# Tuning a minibinder against glycine cleavage system H protein

The target is the glycine cleavage system H protein of Tropheryma whipplei.

Target sequence: MFDESDLVYSKEHEWVFIDDDIAWVGITKYAVKKLGDIVYIDLPSQDALIVQGECVGEIESTKSVSEIYSPVSGRVIAVNEDVISSPGLLNSDSSVWLFKAECENIPELMDWGQYSEYTKE

The starting design is an 85-residue helical minibinder.

Starting sequence: SLYMEEKRRVQAAFLEFLEDAEEAREAGDDRAKRRAVADFFRALDEIYEYFRERAASPEAEAEFRRLVERFHYAGRKVLEIFLAQ

Predicted structure:
């Protein structure tokens, strides 16, 4: 998938990859480790308008219930149906994307070095 | 809103279930694991009935029913995981 150095990160433990104004969004390995076995993922609908910092979904796991906050503002153009059908895919590979959004402005997010320091330990 | 208040009750019930199920898992007690999920399902039923009696519209009730069905599914999946251990 993507190298960590190609990604930007939110404080809510989402990673983002930007390609031609398309943001690919997922959750970090750190987040997956904290969640444990993931049993359900609620994601935004295709064509939904999303705003950076707003809750757009949820994750239920064997350890917790966690909200997904959008790291970008834009319009959802794709949702990963494989991960919805089999949430445990994220436990095997946290680089699997959750949704894609078309966005014009790239928000100020952390690089790998900043994120690594933010999640130290 | 009524939806958000009762959603928080659903989430709290799920977290209580996770605590009970984890305790049962540590004890190796499959009967207790099943009891934990049964208690959770009863809590979901009670919360759903409370909401249904007070729902502003059929659409609001349907939305909350989908939420309850989601957590019913999540509870079964957690049980399946813990029974496989």
């Amino acid at each position: 998938m993507f190298d960590e150095s190609d990604l930007v990160y939110s404080k809510e433990h989402e990673w983002v990859f930007i390609d031609d104004d398309i943001a690919w969004v997922g959750i970090t390995k750190y987040a997956v480790k904290k969640l444990g076995d993931i049993v359900y993922i609620d994601l935004p609908s295709q064509d939904a308008l999303i705003v950076q910092g707003e809750c757009v979904g949820e994750i239920e796991s064997t350890k917790s219930v966690s909200e997904i906050y959008s790291p970008v503002s834009g319009r959802v153009i794709a949702v990963n149906e494989d991960v919805i059908s089999s949430p445990g895919l994220l436990n095997s590979d946290s680089s699997v994307w959750l949704f894609k959004a078309e966005c014009e402005n790239i928000p100020e997010l952390m690089d790998w070095g900043q994120y690594s320091e933010y999640t130290k330990e | 809103s009524l939806y958000m208040e009762e959603k928080r009750r659903v989430q709290a019930a799920f977290l209580e279930f996770l605590e009970d199920a984890e305790e049962a898992r540590e004890a190796g007690d499959d009967r207790a694991k099943r009891r934990a999920v049964a208690d959770f399902f009863r809590a979901l039923d009670e919360i759903y009935e409370y909401f249904r009696e007070r729902a502003a519209s059929p659409e609001a009730e349907a939305e909350f029913r989908r939420l309850v069905e989601r957590f019913h599914y999540a509870g079964r999946k957690v049980l399946e995981i813990f029974l496989a251990q």

The site combines target strands bearing acidic D42, E58 and E60 and greasy V39, Y40 and V65 with loop residues D37, T62, K63 and S64. The binder meets it with helices 1 and 3. All structures and binding effects here are computed, and none has been tested experimentally.

Mutated positions always belong to the binder. Each mutant is built on and compared with the current lead, initially the starting design.

## 1. Positions 11 and 33

The mutations are Q to H at position 11 and K to M at position 33. In helix 1, Q11 hydrogen-bonds to target E58 and packs against V65. K33, in helix 2, has no steady target contact.

Carrying both, the modeled complex appears more stable, and this mutant becomes the current lead. H11 keeps both interactions, M33 stays off the interface, and binder F71 gains contact with target V65. A ring may combine hydrogen bonding and packing well here, though neither mutation is tested alone.

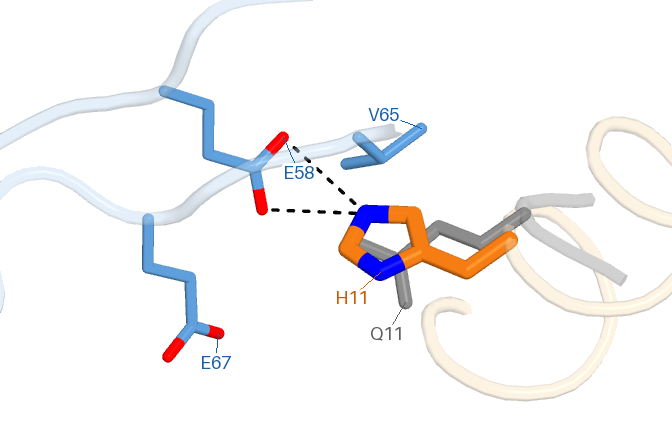
Q to H at position 11 beside target E58, V65 and E67, with the old side chain gray, the new one orange and target residues blue. The close-ups each come from a single predicted structure, whose polar contacts are dashed; the text goes by what most predictions agree on, which may be fewer bonds.

## 2. Positions 7 and 71

This mutant has K to R at position 7 and F to L at position 71. K7 forms a salt bridge with target E58, while F71, in helix 3, rests on target E60 and V65.

Its predicted classification is affinity-reducing. R7 bridges to both E58 and E67, but L71 reaches only E60. Nearby packing grows, while binder I81 loses target D37. Losing the aromatic ring may outweigh the added salt bridge.

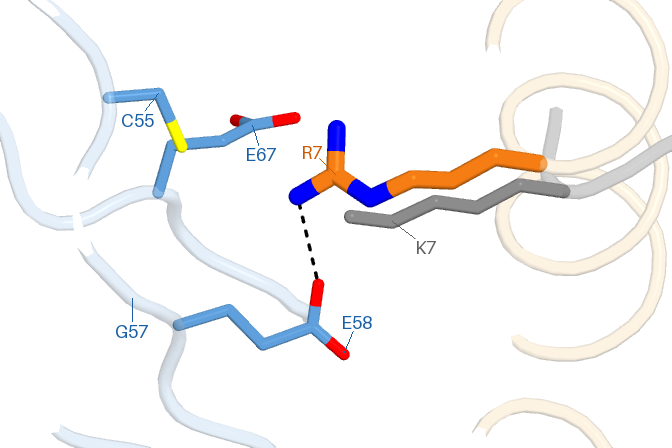
K to R at position 7, near target E58 and E67.

## 3. Position 18

The mutation is L to M at position 18, where the leucine in helix 1 lies against target loop residues T62, K63 and S64.

The computed verdict is a severely impaired binder, with no reliable placement on the target. Methionine is also hydrophobic, so the loop may need leucine's branched shape in particular.

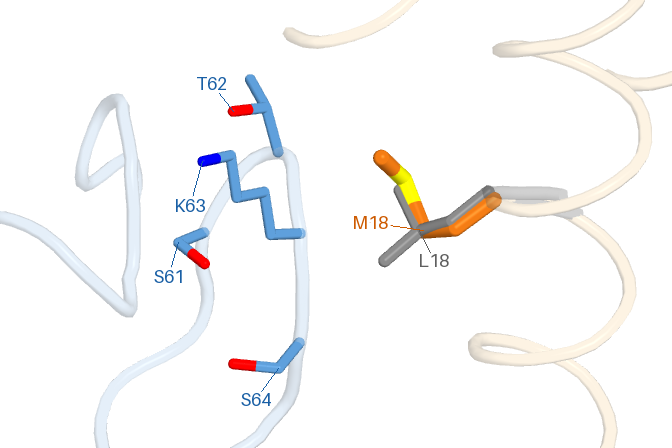
L to M at position 18, overlaid on the earlier pose beside target T62, K63 and S64.

## 4. Positions 78 and 81

Helix 3 receives V to I at position 78 and I to L at position 81. V78 touches target V39 and T62, and I81 touches D37 and T62.

The complex is predicted to bind far less tightly than the current lead. I78 keeps its partners and binder K7 gains a salt bridge to target E67, but L81 only grazes D37, V39 and T62. Added bulk at 78 or shifted branching at 81 may spoil a close fit.

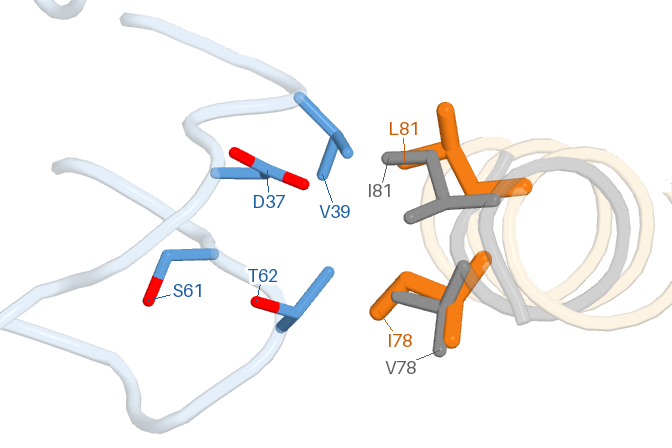
V to I at position 78 and I to L at position 81, near target D37, V39 and T62.

## 5. Positions 70 and 71

Here the mutations are R to K at position 70 and F to Y at position 71. R70 packs against target Y40 and D42 and forms salt bridges with D42, E58 and E60. F71 contacts E60 and V65.

I'd call this pair a heavy loser for predicted binding, and its docking is uncertain. Lysine keeps the charge but lacks arginine's broad head for engaging several carboxylates. Tyrosine's hydroxyl could also be at fault.

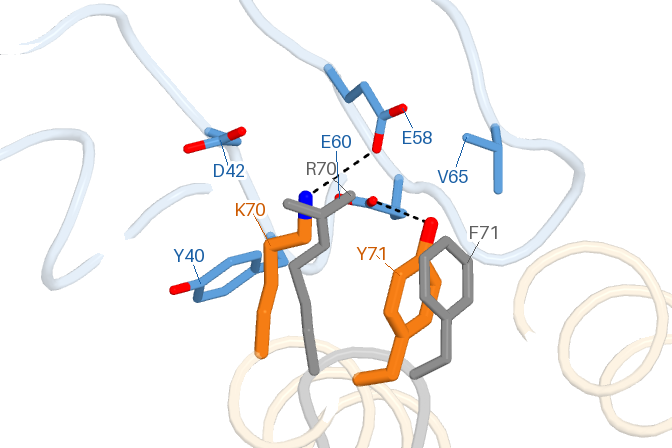
R to K at position 70 and F to Y at position 71, with target Y40, D42, E58, E60 and V65.

## 6. Position 15

The mutation is L to V at position 15, whose leucine packs against target S64 from helix 1.

It is expected to lower affinity sharply, and no dependable complex emerges. Valine may be too short to reach the loop, and it is generally less comfortable in helices.

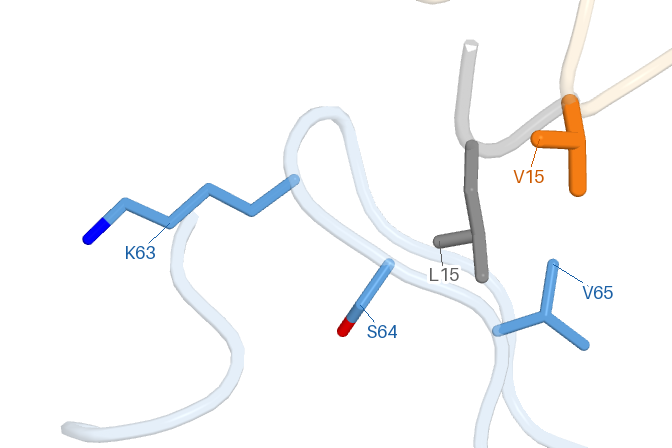
L to V at position 15, near target K63, S64 and V65.

## 7. Positions 31 and 37

Helix 2 receives R to E at position 31 and V to L at position 37. Neither original residue steadily touches the target.

With this pair, the modeled complex appears more stable, making it the current lead. Both new residues also stay off the interface, so contacts do not explain the gain. A steadier binder fold is one possibility.

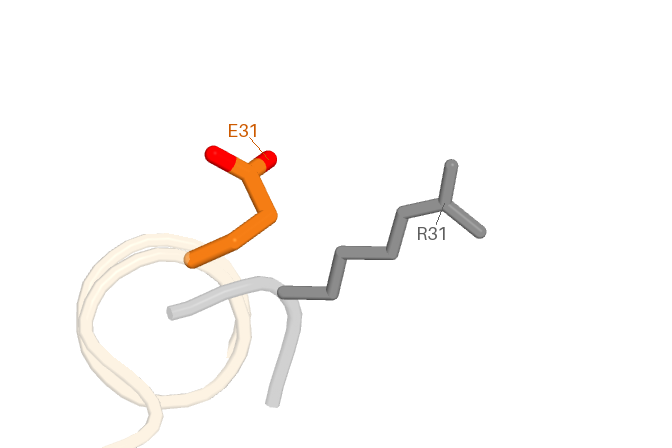
R to E at position 31, with the old binder overlaid on the new pose and no target residue close enough to draw.

## 8. Positions 18 and 74

This mutant has L to E at position 18 and A to N at position 74. L18 sits against the target's T62–S64 loop, while A74, in helix 3, only brushes target V39 and E60.

Its predicted classification is strongly affinity-reducing, with no trustworthy pose. Like methionine, glutamate may miss the fit that leucine provides, and it adds charge. Asparagine's share of the loss is unknown.

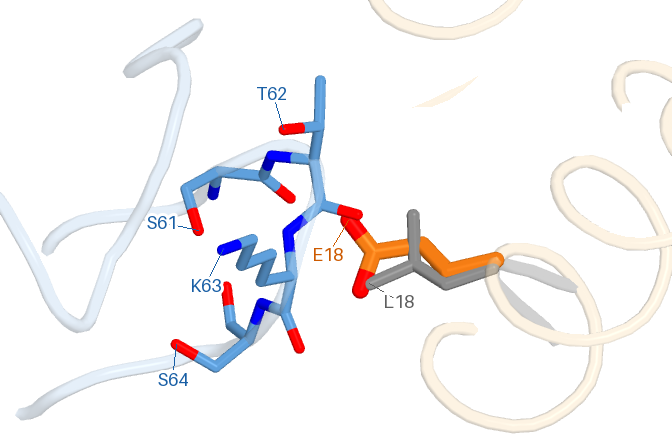
L to E at position 18, overlaid on the earlier pose beside target T62, K63 and S64.

## 9. Positions 14 and 74

The mutations are F to L at position 14 and A to Q at position 74. F14, in helix 1, covers target E60 and V65, and A74 lightly touches V39 and E60.

The computed verdict is a greatly impaired binder whose position on the target is unresolved. Leucine may not replace the ring's broad surface, or glutamine may be too long and polar for its spot.

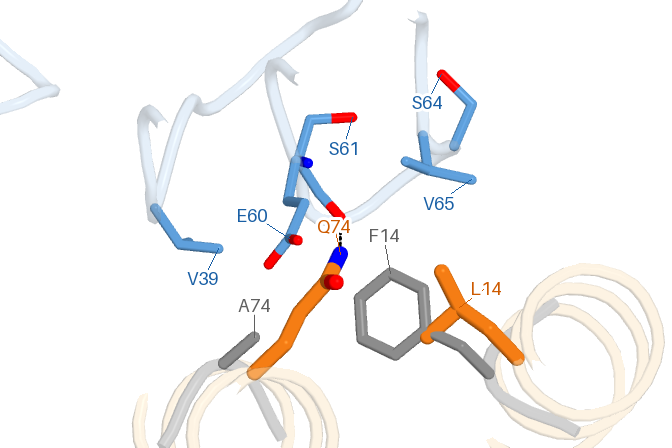
F to L at position 14 and A to Q at position 74, near target V39, E60 and V65.

## 10. Position 27

The mutation is A to E at position 27, a helix 1 residue without steady target contact.

The complex is predicted to bind about as tightly as the current lead, which stays in place. The glutamate finds no lasting partner, so its charge probably matters little.

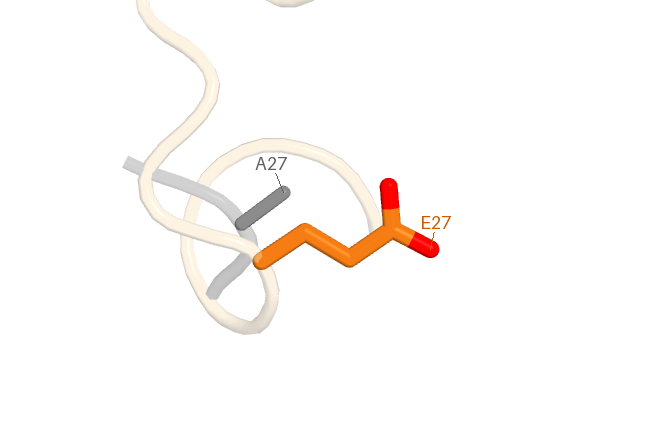
A to E at position 27, with no target residue close enough to draw.

## 11. Position 13

This mutant has A to S at position 13, also in helix 1 and off the interface.

I'd call it neutral for predicted binding, and it is not kept. The small added hydroxyl makes no steady target contact.

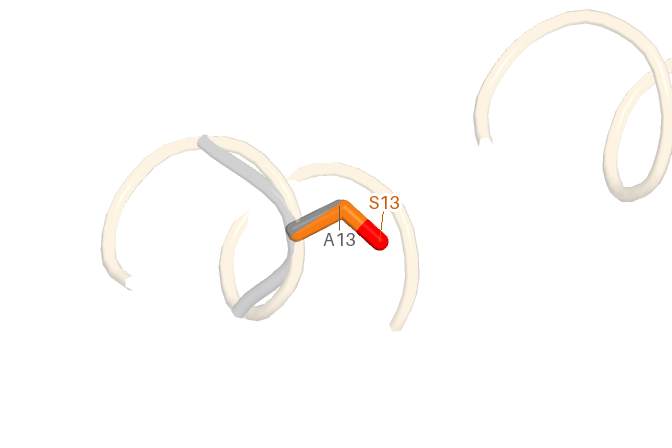
A to S at position 13, with no target residue close enough to draw.

## 12. Position 60

The mutation is A to E at position 60, in helix 3, where the alanine has no lasting contact with the target.

It is expected to leave affinity about the same, so the current lead stands. The new charge likely lies too far from the target's acidic patch to be repelled.

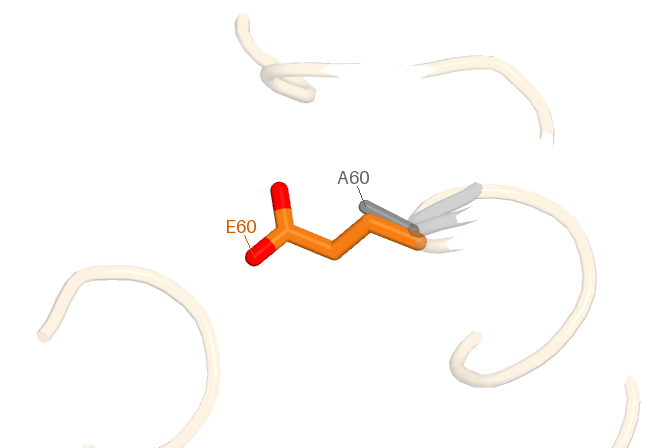
A to E at binder position 60, with no target residue close enough to draw.

## 13. Position 14

The mutation is F to T at position 14, replacing the ring that rests on target E60 and V65.

Carrying it, the modeled complex appears far less stable than the current lead. T14 loses steady contact with the target, although binder K7 gains a salt bridge to E67. Together with the leucine mutant, this suggests a need for a large, flat side chain.

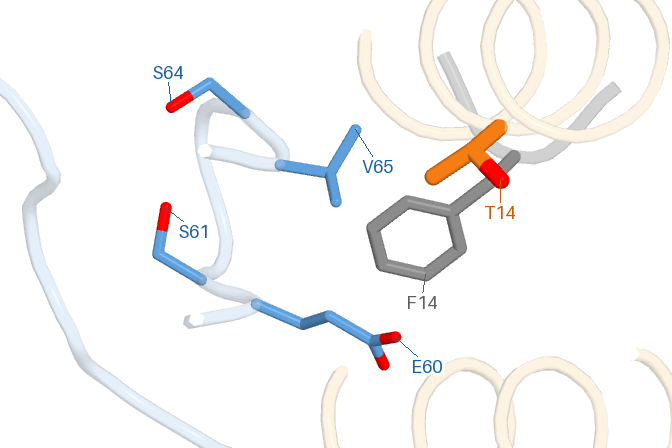
F to T at position 14, near target E60 and V65.

## 14. Positions 11 and 85

This mutant has H to W at position 11 and Q to H at position 85. H11 hydrogen-bonds to target E58 and packs against V65, while terminal Q85 grazes target D37.

Its predicted classification is affinity-reducing. W11 spreads over target E58, V65, S66 and E67 but loses the hydrogen bond. H85 has no steady contact, and binder R70 stops packing against target D42. The hydrogen bond may be worth more than extra surface, though both mutations could contribute.

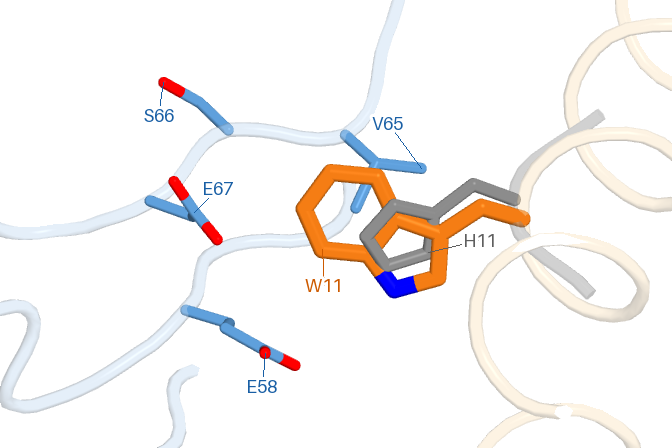
H to W at position 11, with target E58, V65, S66 and E67.

## 15. Position 74

The mutation is A to V at position 74, where alanine just reaches target V39 and E60.

The computed verdict is an improved binder, which becomes the current lead. V74 packs against target V39, Y40 and E60, probably filling space that alanine leaves open. Its compact, nonpolar shape may suit this gap better than asparagine or glutamine, though those appear only alongside other mutations.

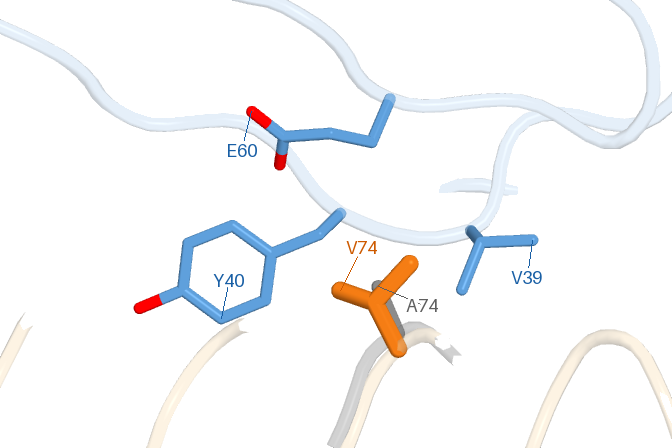
A to V at position 74, beside target V39, Y40 and E60.

## 16. Positions 70 and 77

The mutations are R to F at position 70 and K to Q at position 77. R70 lies against target Y40 and forms salt bridges with D42, E58 and E60. K77, further along helix 3, packs against target V39.

The complex is predicted to bind far less tightly than the current lead, and its arrangement is uncertain. Phenylalanine cannot form salt bridges, and the earlier lysine mutant also hints that arginine itself matters. Shortening and neutralizing K77 may add to the loss.

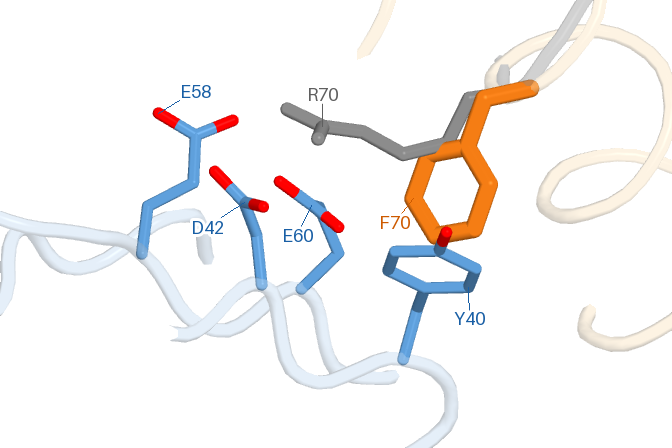
R to F at position 70, overlaid on the earlier pose with target Y40, D42, E58 and E60.

## What this target wants

The best design is mutant 15, which carries Q to H at position 11, R to E at 31, K to M at 33, V to L at 37 and A to V at 74. It is predicted to bind far better than the starting design, with a confidently modeled interface.

Final sequence: SLYMEEKRRVHAAFLEFLEDAEEAREAGDDEAMRRALADFFRALDEIYEYFRERAASPEAEAEFRRLVERFHYVGRKVLEIFLAQ

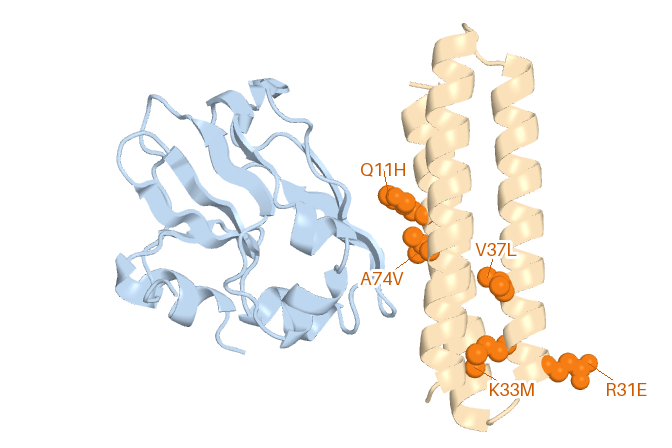
The final complex, with the target pale blue, the binder pale orange and side chains that differ from the start as orange spheres.

At the target's acidic patch, the predictions favor arginine at binder position 70 to engage D42, E58 and E60, with K7 and a modestly sized hydrogen-bond donor such as H11 also meeting E58. They favor aromatic F14 against target V65 and F71 against E60. A compact hydrophobe, V74, fits against target V39, Y40 and E60, flanked by binder Y73 and K77. The target's T62–S64 loop appears to want closely fitted nonpolar side chains: binder L15, L18, V78, I81 and F82.

The predictions argue against shrinking F14 or L15, reshaping L18 or the V78/I81 pair and, less directly, replacing R70 or F71. Even conservative swaps can be costly at these contacts, while single mutations off the interface at 13, 27 and 60 make little computed difference.